Q: The target is an archaeal peptidyl-tRNA hydrolase.

Target sequence: MKQAIVARTDIGMGQGKLAAQVAHASLSAYEKADSQLRRQWKDGGQKKVVLKGESERQLHELAEIADSDGIPNALVRDAGHTQLEPGTVTALAVGPAADDRVDRVTGDLSLF

Starting minibinder sequence: SKKEEKLYKKIFEELKKRKKERKKSKQGAYSVVDVALAVADDFEDMFEEFSKDYSEEEVKEAFKAALKVLYDEEFVEGMDEFIDAYLEEKRKNQ

Modelled complex:
């Protein structure tokens, strides 16, 4: 089991903001998983991988794929409002879920 | 207070220990994102442990105070946002 976090690399987030957004996405997707899935992932060591995201549209497309496959996922937005657009999507977490299911959503993305 | 000071010291020493251990690990040395995910786990662990004897606010403030000593300001600001999100999610799920 694993969780993949897709963090945008195209918008110039400071490292503190990036850290916050990734941690928040991880938590939000975890809270959407059912209790058995949450327990299995925690017991298995909470494997996380962080991947490069290229655009807000890409993250939305990946979220739609995860939704259609019934995979817990969460998009997060910057609450600080220092970006060009209010509520800029900054990260997506996919999973926790079986490795092959997560890979079907995010498997061709580059590691962060 | 002496109670709050005791809590701070316990949290500080544990965070300092974990930070030192991460510096020795090749896997923990390469990305601020990896460090942030690890510190988020630290908060979850310590919040669960210390909420038995301390209030939510006491644990939050002690943890943030320790982070300010151990990590740079930008990182601490980021983790503060995470901590607030974590506590809000906990309240919704109760």
């Amino acid at each position: 089991m694993k969780q993949a976090i897709v963090a945008r690399t195209d918008i110039g987030m400071g490292q503190g903001k990036l850290a916050a957004q990734v941690a928040h996405a991880s938590l939000s997707a975890y809270e959407k998983a059912d209790s058995q899935l949450r327990r299995q992932w925690k017991d298995g060591g909470q494997k996380k991988v962080v991947l490069k995201g290229e655009s807000e549209r890409q993250l939305h497309e990946l979220a739609e794929i995860a939704d259609s496959d019934g995979i817990p996922n969460a998009l997060v937005r910057d609450a600080g409002h220092t970006q060009l657009e209010p509520g800029t999507v900054t990260a997506l977490a996919v999973g926790p879920a079986a490795d092959d299911r997560v890979d079907r959503v995010t498997g061709d993305l580059s590691l962060f | 207070s002496k109670k709050e000071e005791k809590l701070y010291k316990k949290i500080f020493e544990e965070l300092k220990k974990r930070k030192k251990e991460r510096k020795k690990s090749k896997q923990g040395a390469y990305s601020v994102v990896d460090v942030a995910l690890a510190v988020a786990d630290d908060f979850e662990d310590m919040f669960e442990e210390f909420s038995k004897d301390y209030s939510e606010e006491e644990v939050k403030e002690a943890f943030k105070a320790a982070l300010k000593v151990l990590y740079d300001e930008e990182f601490v600001e980021g983790m503060d946002e995470f901590i607030d999100a974590y506590l809000e999610e906990k309240r919704k799920n109760q």

A: All structures and binding effects discussed here are computed, not measured.

Q: Before I put the binder mutations Ala40→Asp and Asp41→Tyr on the order sheet, do they hurt binding?

A: Yes, predicted binding suffers. In the starting design, our reference, Ala40 on helix 2 grazes target Ala23, and Asp41 forms a salt bridge with target Lys48. The variant has no reliable placement. A carboxylate beside nonpolar Ala23 may be costly, but neither mutation is tested alone.

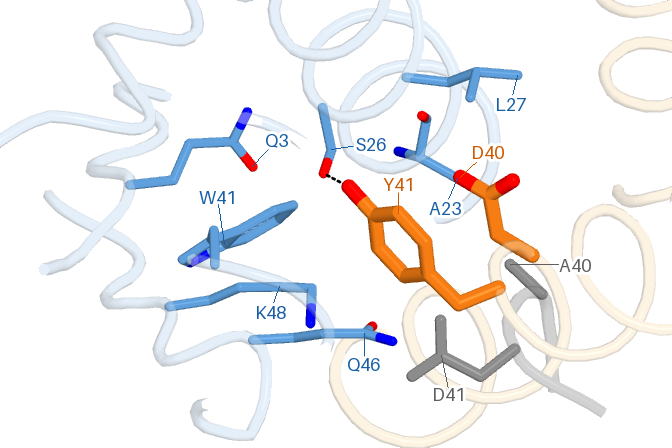
Asp41→Tyr and Ala40→Asp, with old side chains gray, new ones orange, and target residues including Ala23 and Lys48 blue. These views use one predicted model apiece and draw its polar contacts as dashes; the text follows the consensus of the predictions, so the two can differ.

Q: What do Glu74→Asp and Glu89→Asp do to binding?

A: They leave predicted binding about unchanged, so the reference stays. On helix 4, position 74 shifts its hydrogen bonds from the backbone of target Gln15 and Gly16 to that of Gly16 and Lys17. Position 89 leaves target Leu27 for the like-charged Glu31. The shorter acids seem tolerated together.

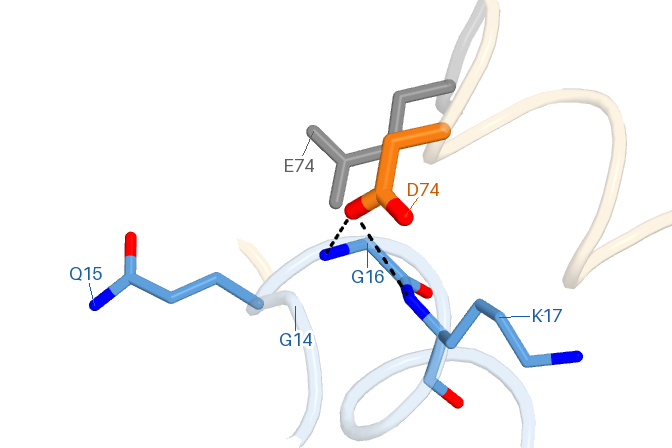
Glu74→Asp beside target Gln15, Gly16 and Lys17.

Q: Were the binder to carry Glu81→Tyr and Glu89→Gln, how would it fare?

A: Likely worse than the reference. There, Glu81 pairs with target Lys17 and rests against Ala20, while Glu89 meets target Leu27. The variant's binding mode is uncertain, though losing the charge that pairs with Lys17 may contribute.

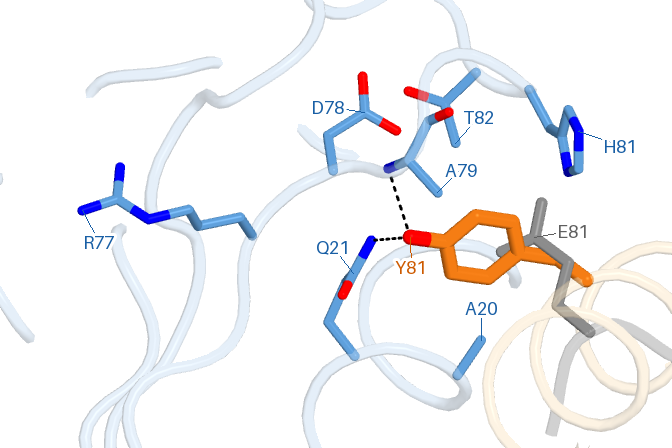
Glu81→Tyr near target Ala20, Gln21 and Asp78.

Q: Do Val33→Lys and Phe75→Leu weaken binding?

A: Yes, greatly, in the prediction. Val33 nestles among target Leu18, Val22, Val50 and Phe112, while Phe75 only brushes target Gly16 and Ala19. No dependable complex emerges. Burying a charged lysine in that greasy patch is a plausible cause.

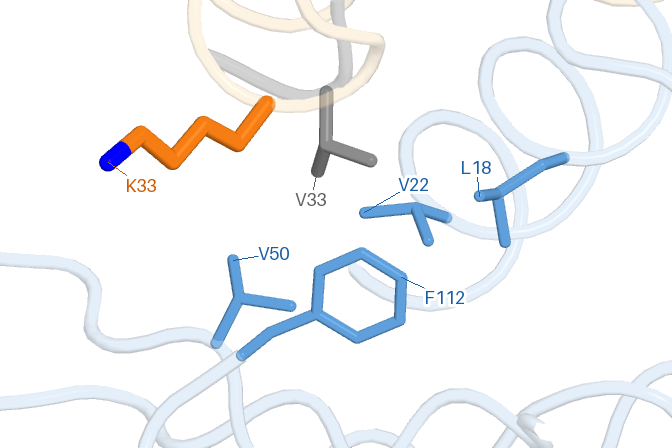
Val33→Lys, overlaid on the reference pose, with target Leu18, Val22, Val50 and Phe112.

Q: Is the variant with Asp41→Phe and Glu74→Asp predicted to be the better binder?

A: Yes, predicted far better, and it becomes the reference with both mutations. Position 41 trades its salt bridge to target Lys48 for packing against target Ser26, Leu27, Tyr30, Trp41 and Lys48. Asp74 keeps the hydrogen bond to the backbone of target Gly16 but loses that to Gln15, and binder Asp45 gains a salt bridge with target Lys42. Since Asp74 also appears in a neutral variant, the likelier explanation is the phenyl ring covering a largely hydrophobic patch, though it is not isolated.

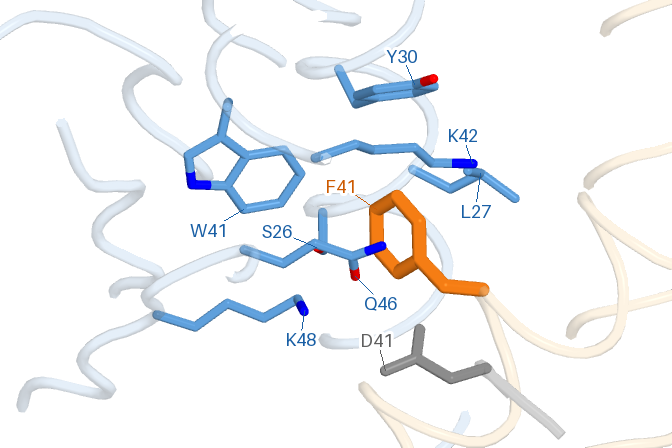
Asp41→Phe among target Ser26, Leu27, Tyr30, Trp41 and Lys48.

Q: Suppose Glu44→Trp and Glu89→Asn were present. Would this be a poorer binder?

A: Yes, a much poorer one, as modelled. Glu44 touches target Leu27, lies near Glu31 and pairs with Lys42. Tryptophan gives up that pairing, adding contact with target Tyr30 and a hydrogen bond to Glu31. Glu89 now hydrogen-bonds to target His24 and Ser28, whereas asparagine reaches only His24. Binder Asp74 and Phe75 also lose contacts. These mixed changes don't readily explain so large a drop.

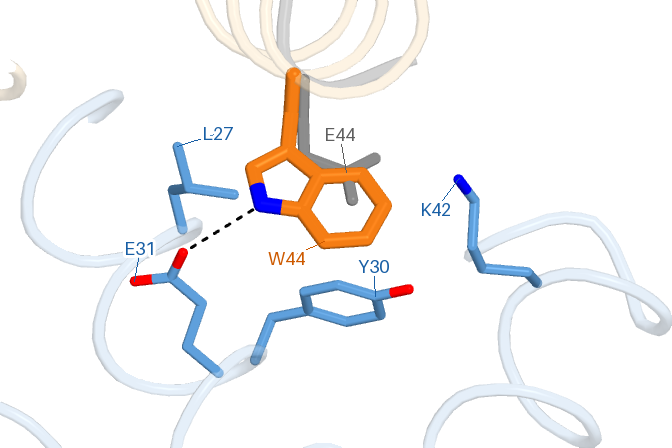
Glu44→Trp near target Leu27, Tyr30, Glu31 and Lys42.

Q: Before I order Phe41→Leu with Glu89→Val, does that pair hurt binding?

A: Yes, predicted binding suffers badly. The ring lying against target Tyr30 and Trp41 is gone, and valine cannot replace the hydrogen bonds from Glu89 to target His24 and Ser28. Either loss could matter, and the variant cannot be placed with confidence.

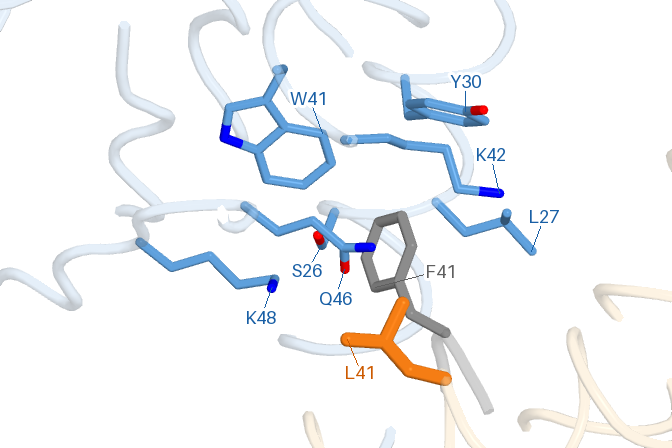
Phe41→Leu beside target Leu27, Tyr30 and Trp41.

Q: Explain what Val32→His and Phe82→Asn do to binding.

A: They are predicted to impair it severely. Val32 leans on target Gln15, and Phe82 spans target Ala20, Ala23, His24 and Leu27. The new contacts are unresolved, but a small polar asparagine would probably cover that helix face poorly.

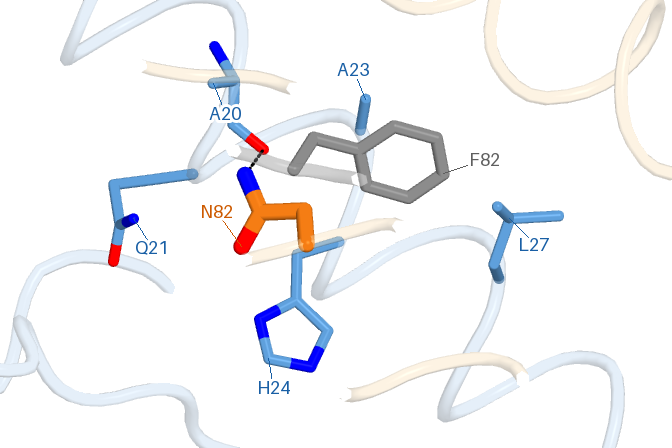
Phe82→Asn facing target Ala20, Ala23, His24 and Leu27.

Q: How would a binder carrying Asp74→Asn and Glu89→Gly fare?

A: Likely worse than the reference. Asn74 only skims target Gly16, losing the backbone hydrogen bond, and Gly89 has no side chain to reach target His24 or Ser28. Binder Phe75 also slips off target Ala19. This suggests that the polar contacts along helix 4 are useful.

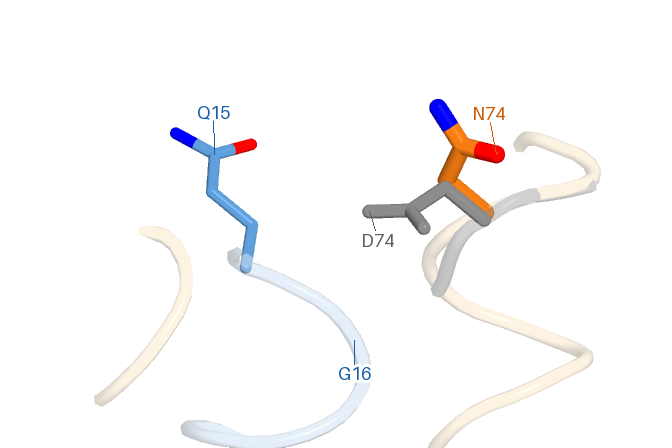
Asp74→Asn beside target Gln15 and Gly16.

Q: Do Phe41→Met and Lys90→Tyr weaken binding?

A: Yes, computed binding falls sharply. Flexible methionine replaces the ring against target Tyr30 and Trp41, and tyrosine removes the charge with which Lys90 pairs with target Glu31. Without a trustworthy structure the cause is unclear, but hydrophobicity alone may not suffice at binder position 41.

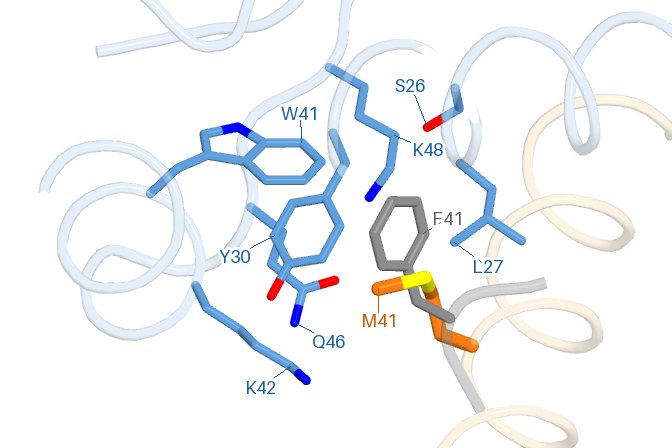
Phe41→Met among target Leu27, Tyr30, Trp41 and Lys48.

Q: Is the variant with Met79→Phe and Phe82→Leu predicted to bind better?

A: No, predicted worse. Met79 lightly touches target Ala19 and Ala23, and phenylalanine there finds no lasting contact. Leu82 retains target Ala20, Ala23 and His24 but loses Leu27, perhaps for lack of reach. Binder Asp74 also loses its hydrogen bond to the target backbone.

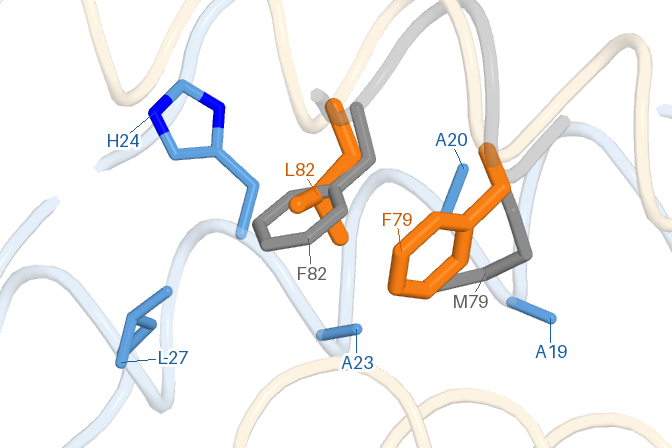
Phe82→Leu and Met79→Phe opposite target Ala19, Ala23, His24 and Leu27.

Q: Suppose the binder had Ala36→Leu and Glu89→Asn. Would it bind more poorly?

A: Yes, far more poorly, by prediction. Ala36 sits against target Ala19, where leucine may be too bulky, and asparagine shortens the side chain that bonds to target His24 and Ser28. The model settles on no clear arrangement, so crowding remains a guess.

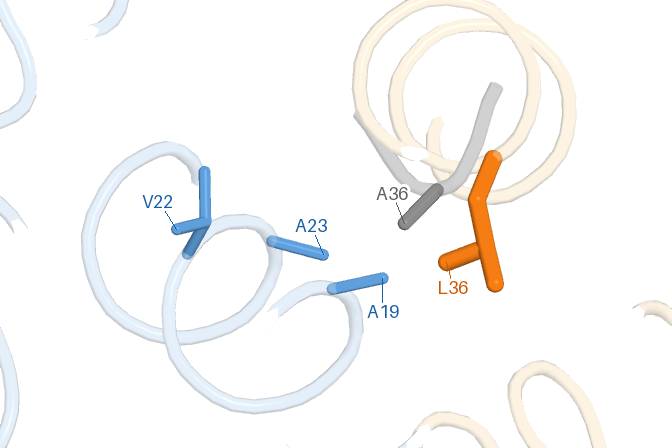
Ala36→Leu near target Ala19, Val22 and Ala23.

Q: Before Val33→Ala and Leu37→Tyr go on the order sheet, do they hurt binding?

A: Yes, modelled binding suffers heavily. In the reference, Val33 contacts target Leu18, Val22 and Val50, and Leu37 contacts target Ile5, Val22 and Lys48. Alanine may leave a gap while tyrosine overfills the neighbouring space, though the variant's geometry is uncertain.

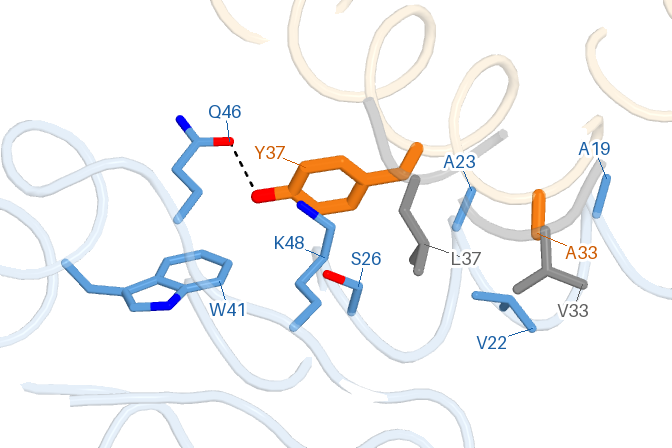
Leu37→Tyr and Val33→Ala near target Ala19, Val22 and Lys48.

Q: What is the effect of Val33→Met with Phe41→Gln?

A: The pair strongly impairs predicted binding. Met33 keeps valine's partners and adds target Ala19 and Phe112. Gln41 exchanges the ring's broad packing for a hydrogen bond to target Gln46, and binder Ala40, Glu44 and Asp45 lose contacts too. Extra packing at 33 apparently cannot offset the losses around 41.

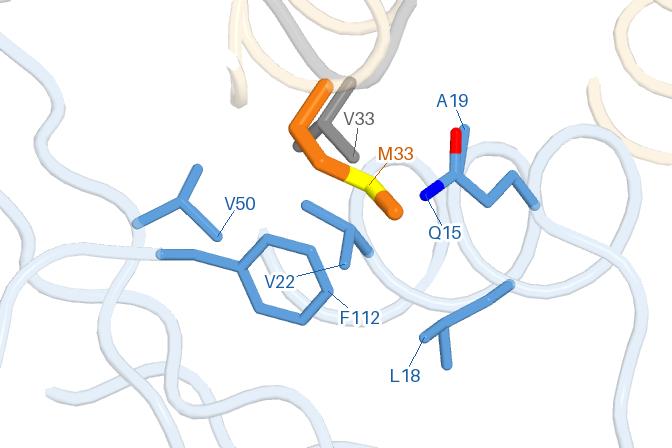
Val33→Met among target Leu18, Ala19, Val22, Val50 and Phe112.

Q: With Leu37→Tyr and Lys90→Met, how would the binder compare?

A: Likely far worse than the reference. Leu37 fits against target Ile5, Val22 and Lys48, and Lys90 pairs with target Glu31. Neither variant containing Tyr37 docks convincingly, which hints that this site cannot take a large ring, although each carries another mutation.

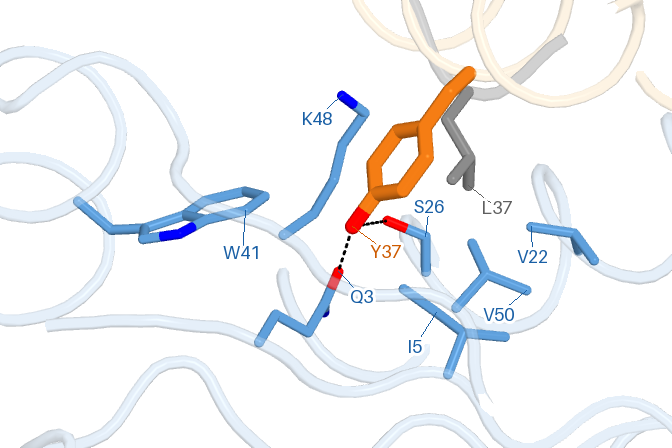
Leu37→Tyr beside target Ile5, Val22 and Lys48.

Q: Do Leu37→Lys and Ala40→Ser weaken binding?

A: Yes, it is expected to be far weaker. Lysine brings a positive charge to where leucine meets target Val22 and Lys48, and serine adds a hydroxyl where alanine meets target Ala23. No reliable structure results, but both positions plausibly prefer nonpolar side chains.

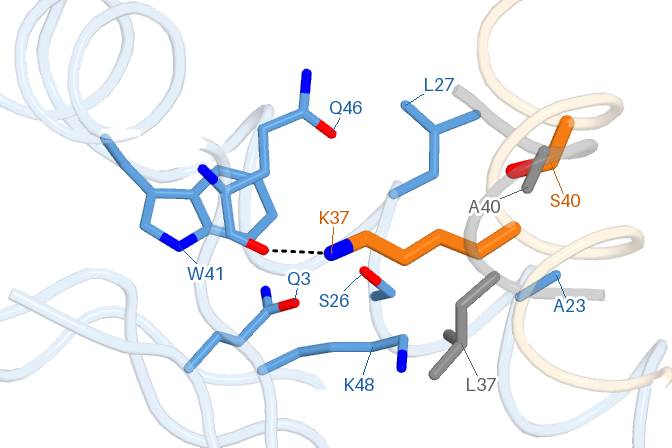
Leu37→Lys and Ala40→Ser near target Ala23, Ser26 and Lys48.

Q: Is the variant with Glu81→Asp and Phe82→Tyr predicted to be the better binder?

A: No, predicted far worse, conservative as both mutations look. Aspartate may fall short of the salt bridge Glu81 makes with target Lys17, and tyrosine may bury a hydroxyl where Phe82 covers target Ala20, Ala23, His24 and Leu27. The modelled complex is too uncertain to distinguish these ideas.

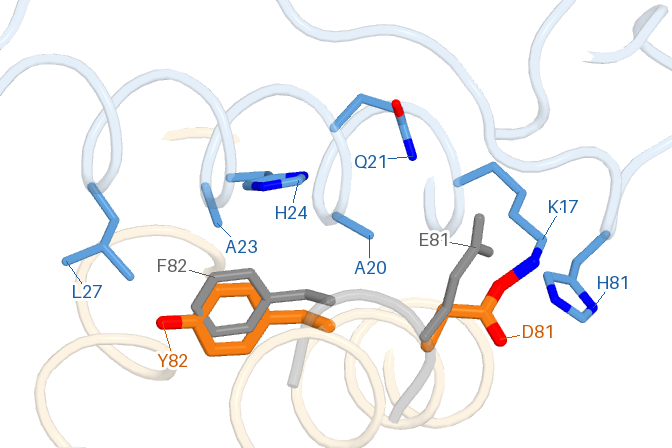
Glu81→Asp and Phe82→Tyr facing target Lys17, Ala20, His24 and Leu27.

Q: Suppose Val32→Pro and Phe41→Asp were present. Would the binder be poorer?

A: Yes, much poorer in the prediction. Position 41 reverts to its starting acid, giving up the ring against target Tyr30 and Trp41. Proline replaces the valine touching target Gln15 and could distort the binder's helix 2. Where this variant would sit is unclear.

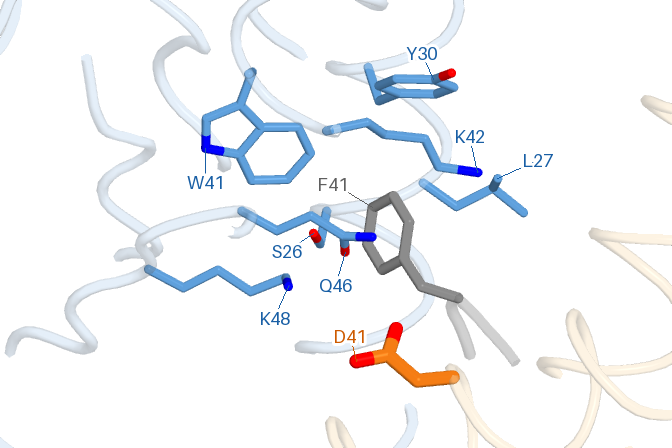
Phe41→Asp beside target Tyr30, Trp41 and Lys48.

Q: Before I order Ala36→Gly with Glu44→Lys, do they hurt binding?

A: No, they are predicted to help, and both enter the reference. Ala36 rests on target Ala19, whereas glycine just grazes Ala19 and Ala23. Lys44 lies along target Leu27, Tyr30 and Glu31, replacing an acid near Glu31 with a positive charge. That relief may outweigh the lost salt bridges from Glu44 to target Lys42 and from Lys90 to target Glu31, although binder Glu48 now approaches Glu31. The two mutations' shares cannot be separated.

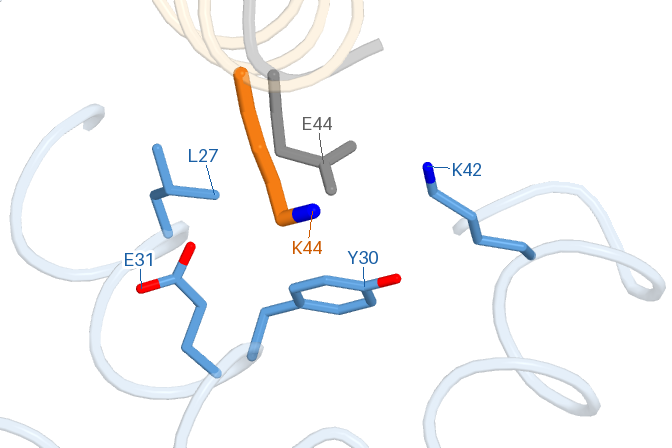
Glu44→Lys near target Leu27, Tyr30, Glu31 and Lys42.

Q: Which design comes out best overall?

A: The one carrying Ala36→Gly, Asp41→Phe, Glu44→Lys and Glu74→Asp. It is predicted to bind far better than the start, with a confidently modelled interface.

Final sequence: SKKEEKLYKKIFEELKKRKKERKKSKQGAYSVVDVGLAVAFDFKDMFEEFSKDYSEEEVKEAFKAALKVLYDEDFVEGMDEFIDAYLEEKRKNQ

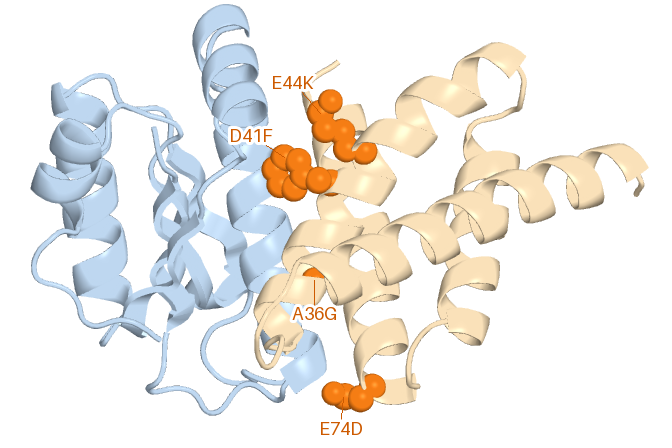
The final complex, with the target pale blue, the binder pale orange and the side chains that differ from the start as orange spheres.

Q: What does this target want from a binder?

A: The predictions favor a nonpolar core against the target helix running from Gln15 to Glu31. On binder helix 2, that means phenylalanine at 41, against target Leu27, Tyr30 and Trp41, aliphatic Val33 and Leu37 around target Val22, and small residues at 36 and 40. On helix 4, Phe82 covers the stretch from target Ala20 to Leu27.

Around that core, they favor an acid at 74 for the backbone of target Gly16, Glu81 for target Lys17, Glu89 for target His24 and Ser28, and lysine at 44 beside target Glu31.

They disfavor charge at 33, 37 or 40, extra bulk at 36 or 37, non-aromatic residues at 41, and even close substitutes for Phe82. Every variant pairs two mutations, so each of these preferences is an inference.